# Nanobody binder to an actinomycete flavin reductase: interface notes

## The target and its site

The target was a flavin reductase from Actinomycetes; the sequence used may be one domain of the full protein. Enzymes of this kind use a nicotinamide cofactor to reduce flavins.

Target sequence: MTTSTTTPDLSPAALRHTFGAFPTGIALIAANLNGKPTGMLASSFTTTSLQPPLAHISFDKSSTTWPSLRTAPLAGISILSTDNHRDIELLRRPTEHRFDGMTLTHHPGDALTLPNAIATFLVSPHEDIDTGDHITRFFRILEHSRRPNAEPLVFHNSAITALQQD

The structures and the binding outcomes on this page were all computed by models; none of them is a laboratory result.

The site combined several surfaces. Its centre was a stretch of the target running from T103 to D110, rich in histidine and including P108 and G109. To one side lay a greasy patch formed by P73, L74 and L142. Charged residues sat around these: R70 and R140 were positive, D110 and E143 negative.

## The starting interface

The binder was a nanobody, a single antibody domain that makes contact mainly through three loops, CDR1, CDR2 and CDR3. Residues are numbered sequentially along the chain, not by an antibody scheme.

Starting binder: QVQLQESGGGLVQPGGSLRLSCAASGRTLSINAASWFRQAPGKEREFVAVAIWSRGRTFYADSVQGRFTVSRDDAKNTVYLQMNSLKPEDTAVYYCAIFERLSPNTGEQYWGQGTQVTVSA

This is the structural model for those sequences.
């Protein structure tokens, strides 16, 4: 792979590689739609505001899950912990079977969270902004919880890892 | 089987009021939470309000805050949405939903069929 002699390489692949240096958490956003659990993992969960209480996630416009998930009037966001490693394996399955056999916590408005997450939020759509090849959705946070003593999962260099214990 | 039926919708002038009712049939529910949503033609369904009585918390969308109030009557197995100071922008089909907690981690969400509210001169 070669860059041009006079311009930086801004290809999606080069950017994705450089973006991978920034470690993030991993979130599940999920809701029960038409009797079926629907959701996806996202590494773009970001805290936005304390007052009003807002967060955001950017969704790839090519996502096959986002078109359905965008219709959820309430959703659950789960920040994944080291107790959720198995859940991640299951969530990579095809959409039709993605949630088969998973234990989920059911919330008002058919929002869904993972019981072993390090943190959960009950959210409503606040605003959608077209951000290039993504749609960035801002969420109003209605409820939140956090498990003391849980350890987060980390997404770094396109791989899932955990914080190093000393 | 539990069924929810909304009623109380209709045509109202701007500035007017309506009270929507959402009655559950089939059995008596333990109404732990209730939600109201609305959908205008050509738009996606949006959150209006959620009351989580088991936690003493009620939340409203910014667009209706201060104008709408959710309440319940357990004896009548019914949830209400009181809508005051109505605006043309409130025109939509309104849907109720009732949440019944079955265990610390599980619950059932029941949905109504919707009732039309039209705010027009």

In the starting model, the binder's CDR3 ran along the target's histidine stretch. F99 packed on H106, H107 and P108, the R101 side chain hydrogen-bonded to the backbone of H106, and N105 and G107 met H106 through their own backbones. Q109 reached G109 and D110. In CDR1, A33 sat on P108. In CDR2, I52, R55 and R57 gathered around E143, while F59 covered L142 and E143. Framework residues F37 and F47 packed on the greasy patch, E44 paired with R70, D62 with R140, and W111 hydrogen-bonded to D110.

## CDR3 and its neighbours

The first variant carried T106I and E108R, both in the binder's CDR3. Following these substitutions, the complex with the target was predicted to be more stable, and the variant became the baseline. The contacts did not explain the gain. T106 had only grazed the target's H106, and I106 made no lasting contact; position 108 touched nothing steadily, either as glutamate or as arginine.

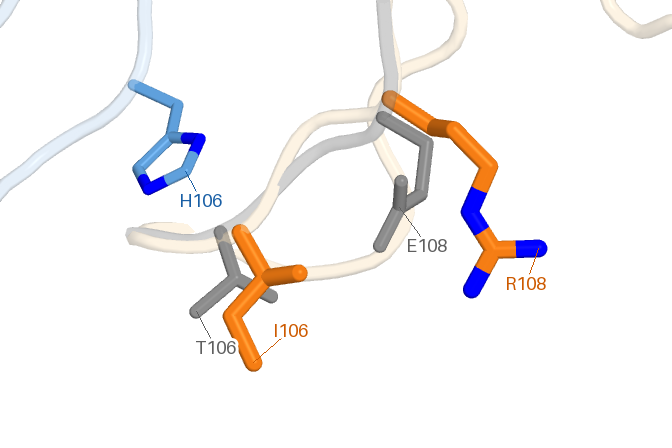
Close-up of T106I and E108R near the target's H106, with the old side chains in gray, the new ones in orange and the target in blue. Throughout, dashed lines are the polar contacts of just the one model drawn; the text counts only contacts that most of the models share.

The next variant changed one CDR1 residue, S35R. With S35R, binding came out far weaker than for the baseline in the prediction, and the baseline stayed. S35 had lightly touched the target's L74 and G109. The model could not settle on a placement for the R35 variant, so its contacts could not be compared. Arginine is much larger than serine and carries a charge, which was probably hard to fit into this close, partly greasy spot.

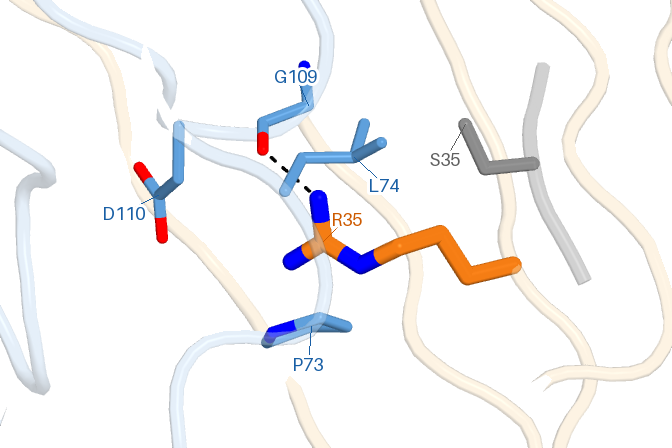
Close-up of S35R with the target's P73, L74, G109 and D110.

Another variant paired F59A in CDR2 with Q109I in CDR3. It would seem from the prediction that the pair left affinity for the target much lower, so the baseline was kept. F59 had packed on the target's L142, while the Q109 side chain had hydrogen-bonded to the backbone of G109 and packed on G109 and D110. No dependable placement came out for the variant. Alanine offers little surface to L142 and isoleucine cannot hydrogen-bond through its side chain, so either change may have hurt; they were not tested apart.

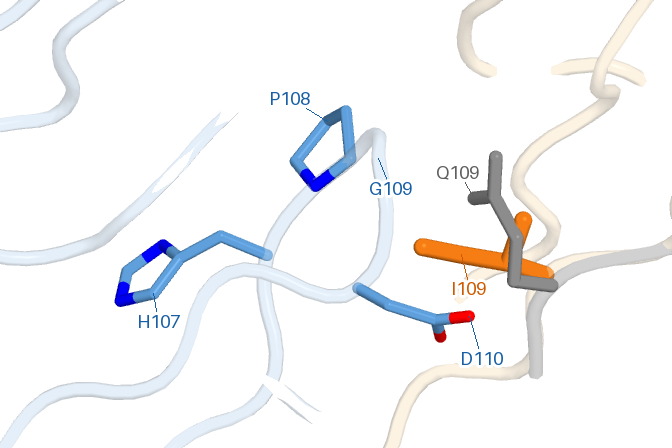
Close-up of Q109I, laid onto the earlier design's pose, with the target's H107, P108, G109 and D110.

R101D and G107A came next, both in CDR3. Once they were in the sequence, affinity was expected to be far lower, and the baseline did not change. R101 had hydrogen-bonded through its side chain to the backbone of the target's H106, and G107 had lightly touched the same residue. The variant had no settled position on the target. R101D swapped a long positive side chain for a short negative one, a likely source of trouble, though the share due to G107A is unknown.

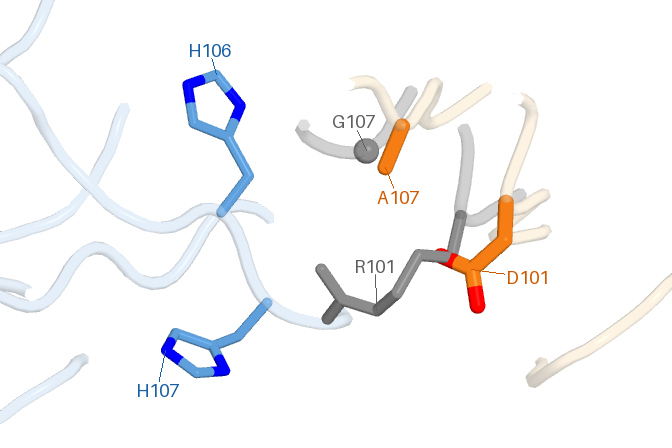
Close-up of R101D and G107A, laid onto the earlier design's pose, with the target's H106 and H107.

The following variant joined R57K in CDR2 to G107S in CDR3. Following these substitutions, the complex was predicted to be far less stable, and the baseline stayed in place. R57 had formed a salt bridge with the target's E143; K57 made no steady contact, although it kept the positive charge. S107 still only brushed H106. Elsewhere, R101 lost its hydrogen bond to the backbone of H106, and N105 lost its bonds to T105 and H106. The damage thus reached well into CDR3, and the contacts do not show which substitution began it.

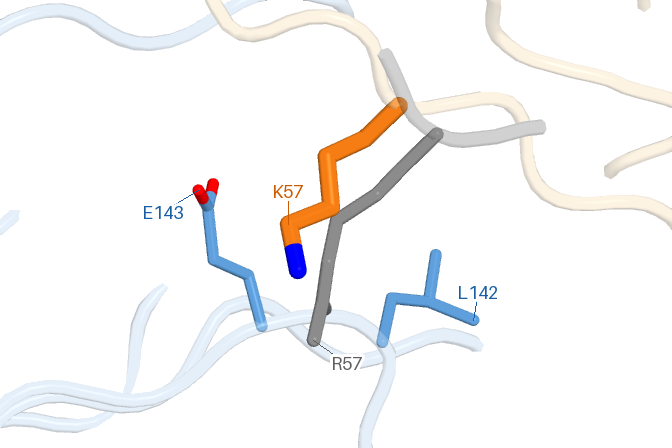
Close-up of R57K with the target's L142 and E143.

## A33 and F99 against P108

A33V was a single substitution in CDR1. With A33V, binding came out far weaker than for the baseline in the model, so A33 was retained. This alanine had packed directly on the target's P108. The variant gave no reliable placement. Valine is also greasy but bulkier, which suggests that room, not polarity, was the limit here.

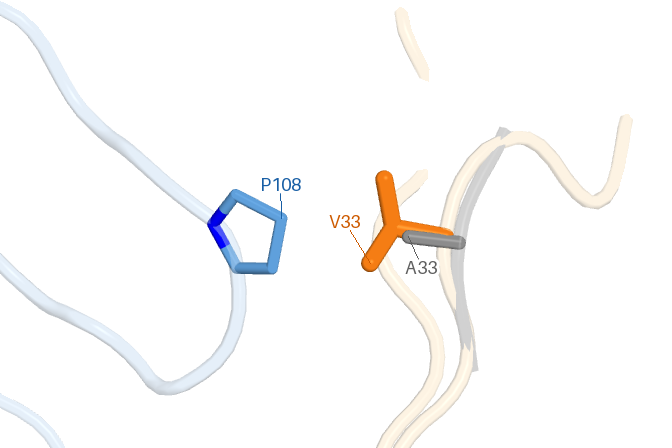
Close-up of A33V, laid onto the earlier design's pose, with the target's P108.

F99P then altered the start of CDR3. It would seem from the prediction that F99P left affinity for the target far lower, and the baseline was unchanged. F99 had packed on the target's H106, H107 and P108. With proline there, the model found no firm pose. Proline has no aromatic ring and stiffens the backbone, and either property could have upset this part of the loop.

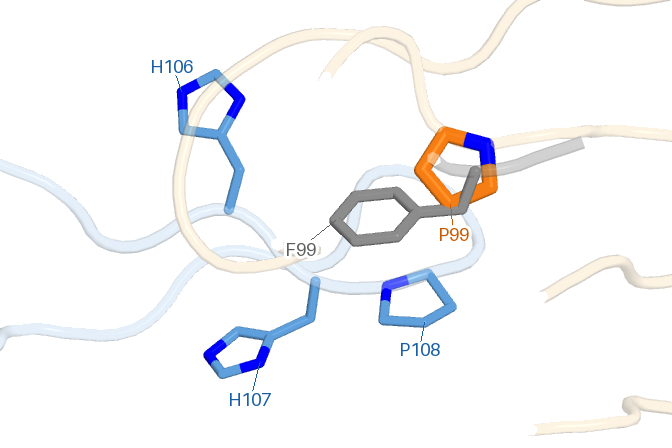
Close-up of F99P, laid onto the earlier design's pose, with the target's H106, H107 and P108.

The same position was revisited with F99M, combined with R101K. Once both were in the sequence, affinity was expected to be lower, and the baseline held. M99 still packed on the target's H107 and P108 but no longer on H106, and K101 lacked the steady contact that R101 had made with the H106 backbone. Q109 also lost its contacts with G109, while F37 gained packing on G109 and V50 on P108. Methionine is greasy but not aromatic, so it was probably only a partial stand-in for phenylalanine; the effect of R101K cannot be separated from it.

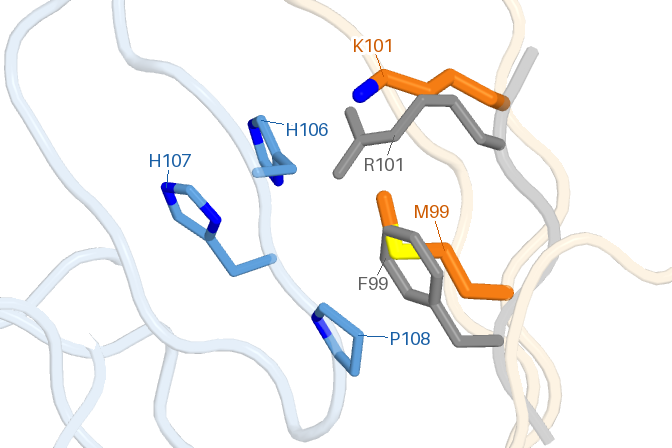
Close-up of F99M and R101K with the target's H106, H107 and P108.

## F59, N105 and position 109

F59L in CDR2 was tried together with G107M in CDR3. Following these substitutions, the complex was predicted to be far less stable, and the baseline stayed. The whole binder shifted on the target. L59 now packed on P73 and L74 instead of L142, and M107 brushed E143. S35 gained a hydrogen bond to the backbone of G109, and F37 moved from P73 and L74 to G109 and D110, but the salt bridge between the binder's E44 and the target's R70 was lost. Leucine is smaller than phenylalanine and not aromatic, so it may have held L142 less well, though G107M could equally have driven the shift.

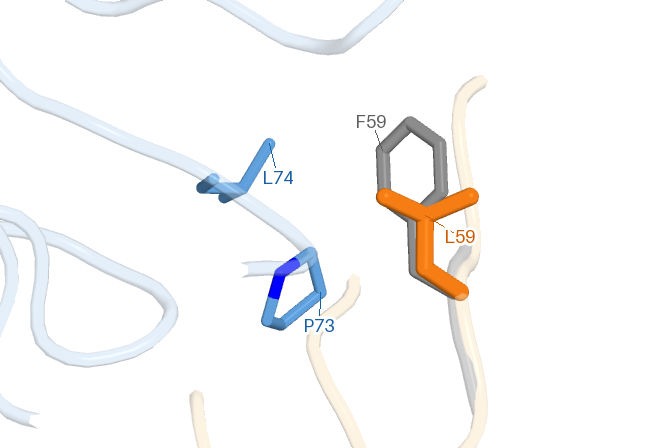
Close-up of F59L, with the old binder laid onto the new pose, and the target's P73 and L74.

The next variant carried F59W in CDR2 and N105S in CDR3. With this pair, binding came out weaker than for the baseline in the prediction, and the baseline was kept. W59 still packed on the target's L142 and added a hydrogen bond to its backbone. N105 had hydrogen-bonded to T105 and paired backbone to backbone with H106, whereas S105 only grazed both. The loss at position 105 fits the weaker result, but the two substitutions were never separated.

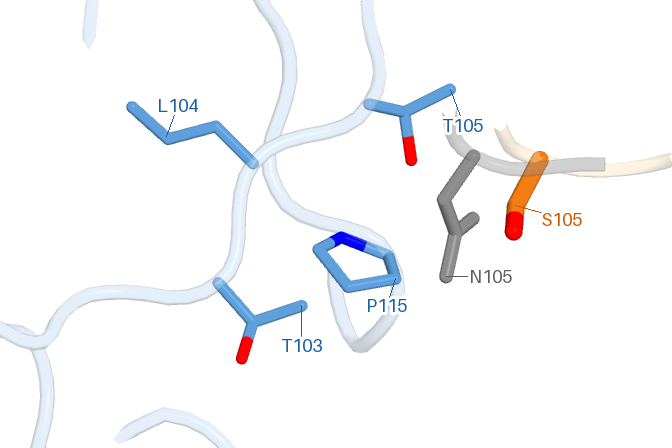
Close-up of N105S with the target's T103, L104, T105 and P115.

Q109N changed a single residue near the end of CDR3. It would seem from the prediction that Q109N left affinity for the target higher, and N109 entered the baseline. The Q109 side chain had bonded to the backbone of G109 and packed on G109 and D110. N109 bonded to the backbone of both H107 and G109 and to D110, and packed on P108 and D110. The neighbouring W111 gained packing on G109 and D110, although N105 lost its backbone pairing with H106. Asparagine has the same amide group on a shorter side chain, which probably suited this polar spot.

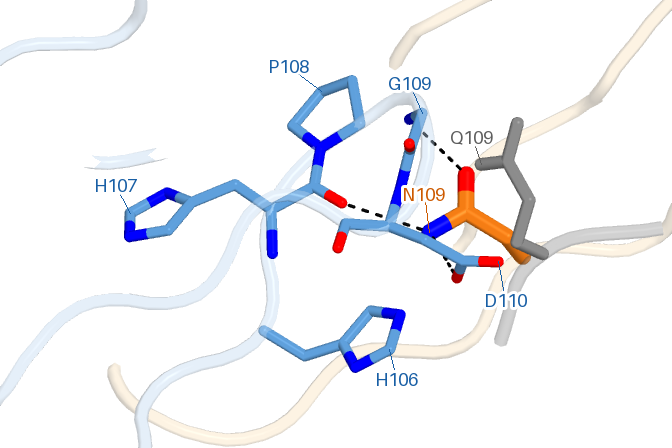
Close-up of Q109N with the target's H106, H107, P108, G109 and D110.

## From the histidine stretch to E143

F99I returned to the start of CDR3 as a single substitution. Once F99I was in the sequence, affinity was expected to be far lower, and F99 stayed in the baseline. The phenylalanine had covered the target's H106, H107 and P108; with isoleucine, no trustworthy pose emerged. Isoleucine is greasy but has no ring, which suggests that greasiness alone was not enough here.

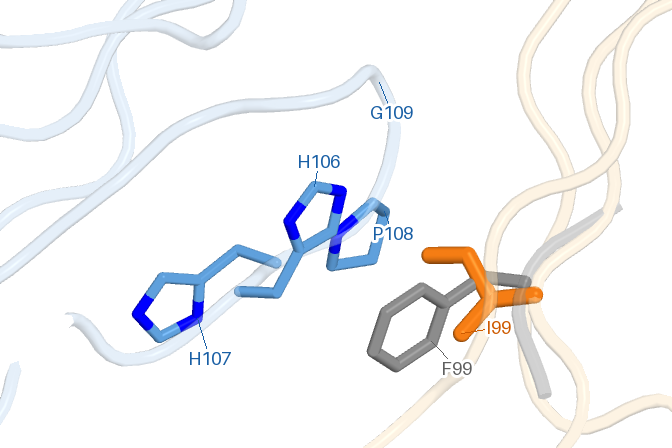
Close-up of F99I, laid onto the earlier design's pose, with the target's H106, H107, P108 and G109.

I52R in CDR2 was combined with N109Q, which put the original glutamine back in CDR3. Following these substitutions, the complex was predicted to be about equally stable, and the baseline was not replaced. I52 had packed on the target's E143. R52 packed on P108 and E143, formed a salt bridge with E143 and hydrogen-bonded to H107. Q109 went back to its older contacts with G109 and D110. N105 and G107 regained backbone bonds to H106, while R57 lost its salt bridge with E143 and W111 its packing on D110. A positive charge beside E143 is favorable chemistry, so R52 may have made up for a loss at position 109, but no variant tested that.

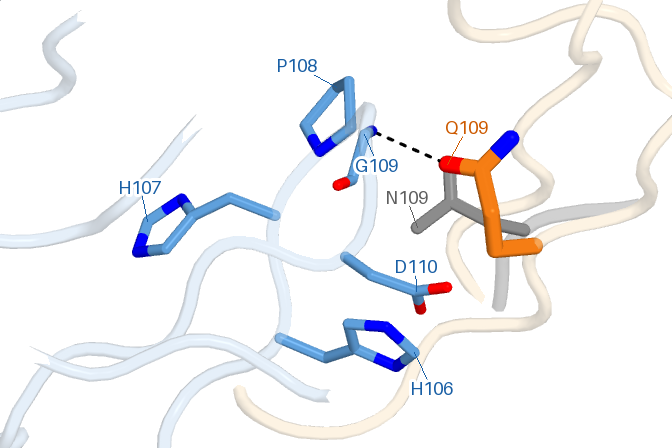
Close-up of N109Q with the target's H106, H107, P108, G109 and D110.

A further CDR3 variant carried F99S and N105M. With this pair, binding came out far weaker than for the baseline in the model, and the baseline stood. The binder shifted on the target. S99 packed only on G109, while M105 packed on H106 and bonded to it through its backbone. A33 lost P108, and F37 and F47 lost L74. F37 and V50 found new packing on P125 and L74, but E44 ended up near D128, which has the same charge. Serine is small and polar, a poor substitute for an aromatic ring, though N105M may have contributed.

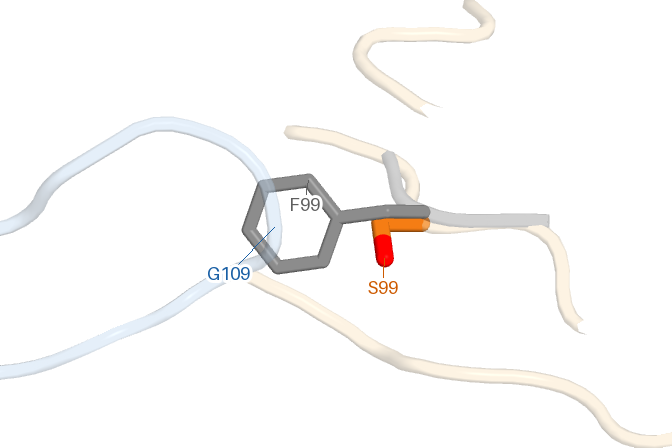
Close-up of F99S, with the old binder laid onto the new pose, and the target's G109.

## CDR1, CDR2 and the H106 contacts

L29I and N32D were both in CDR1. It would seem from the prediction that the pair left affinity for the target higher, and both joined the baseline. Neither position touched the target steadily before or after. The differences appeared in CDR3, where N105 and G107 regained backbone bonds to H106 and I106 packed on H106. The contacts do not show how the CDR1 substitutions led to this, or which one mattered.

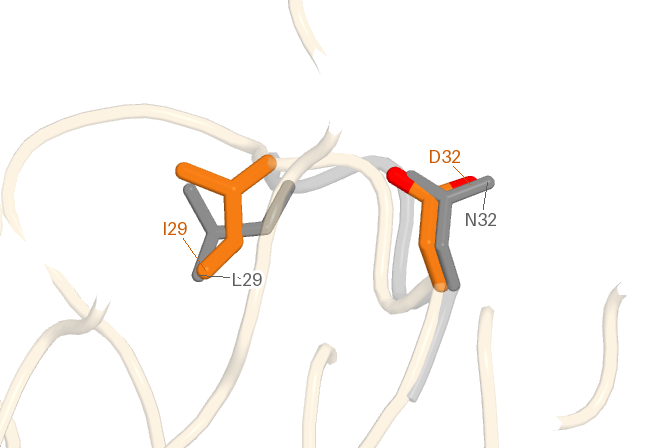
Close-up of L29I and N32D, where no target residue is close enough to be drawn.

I52L made a small change in CDR2. Once I52L was in the sequence, affinity was expected to be lower, and the baseline kept I52. L52 packed on P108 as well as E143, and F37 gained G109. However, F59 lost its packing on E143, and N105 and I106 lost their contacts with H106. Leucine and isoleucine are equally greasy and alike in size, so side-chain shape probably mattered.

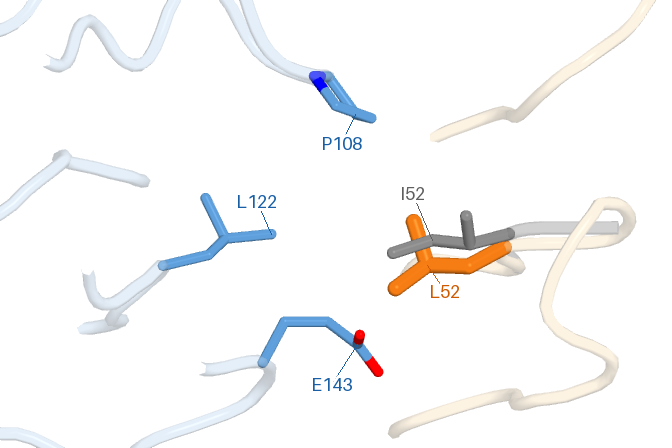
Close-up of I52L with the target's P108, L122 and E143.

The last variant carried R101L and G107V in CDR3. Following these substitutions, the complex was predicted to be far less stable, and the baseline stayed. The R101 side chain had bonded to the backbone of H106, and G107 had bonded to H106 through its own backbone. No settled pose was found for the variant. Leucine cannot hydrogen-bond through its side chain, which may explain part of the loss; the part played by G107V is unknown.

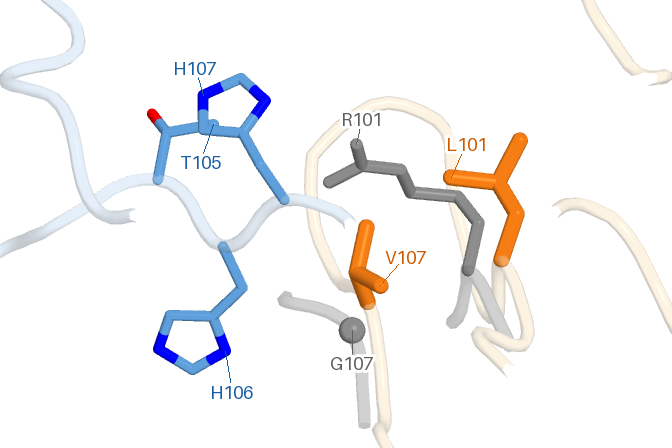
Close-up of R101L and G107V, laid onto the earlier design's pose, with the target's T105, H106 and H107.

## The final design

The best design overall was therefore the baseline that carried T106I, E108R, Q109N, L29I and N32D. Its predicted binding was far stronger than that of the starting binder.

Final binder: QVQLQESGGGLVQPGGSLRLSCAASGRTISIDAASWFRQAPGKEREFVAVAIWSRGRTFYADSVQGRFTVSRDDAKNTVYLQMNSLKPEDTAVYYCAIFERLSPNIGRNYWGQGTQVTVSA

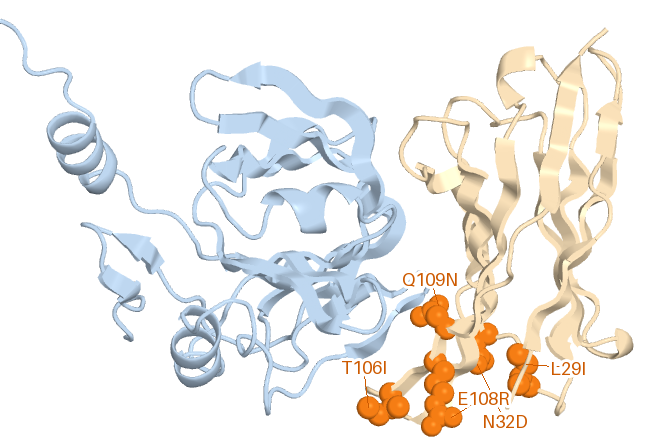
The whole final complex, with the target in pale blue, the binder in pale orange and the side chains that differ from the start shown as orange spheres.

## What this target wants from a binder

The predictions favored an aromatic side chain at position 99, lying over the target's H106, H107 and P108. Proline and isoleucine each failed there alone, and methionine and serine did no better in pairs. Beside it, A33 called for a small residue against P108, and S35 did not tolerate arginine.

Position 109 favored a short amide: asparagine reached H107, G109 and D110 together. At position 101, arginine was the safest choice for holding the H106 backbone, and at 107, glycine. Every replacement at these two positions came with a second substitution, so neither preference was isolated. The same doubt applies to N105, which bonded to T105 and H106, and to F59, whose aromatic ring covered L142.

Around E143, the predictions favored positive or well-shaped greasy side chains. I52 outperformed leucine, and arginine at 52 looked workable in its one paired test. R55 held E143 in the final model, whereas the R57 salt bridge came and went. The pairs E44 with R70 and D62 with R140 matched opposite charges and were never varied, so they are best left alone.

The predictions advised against bulk near P108, loss of the ring at 99 and like charges facing each other. They also showed gains from substitutions at 29, 32, 106 and 108 that direct contacts did not explain, so positions away from the target deserve testing too.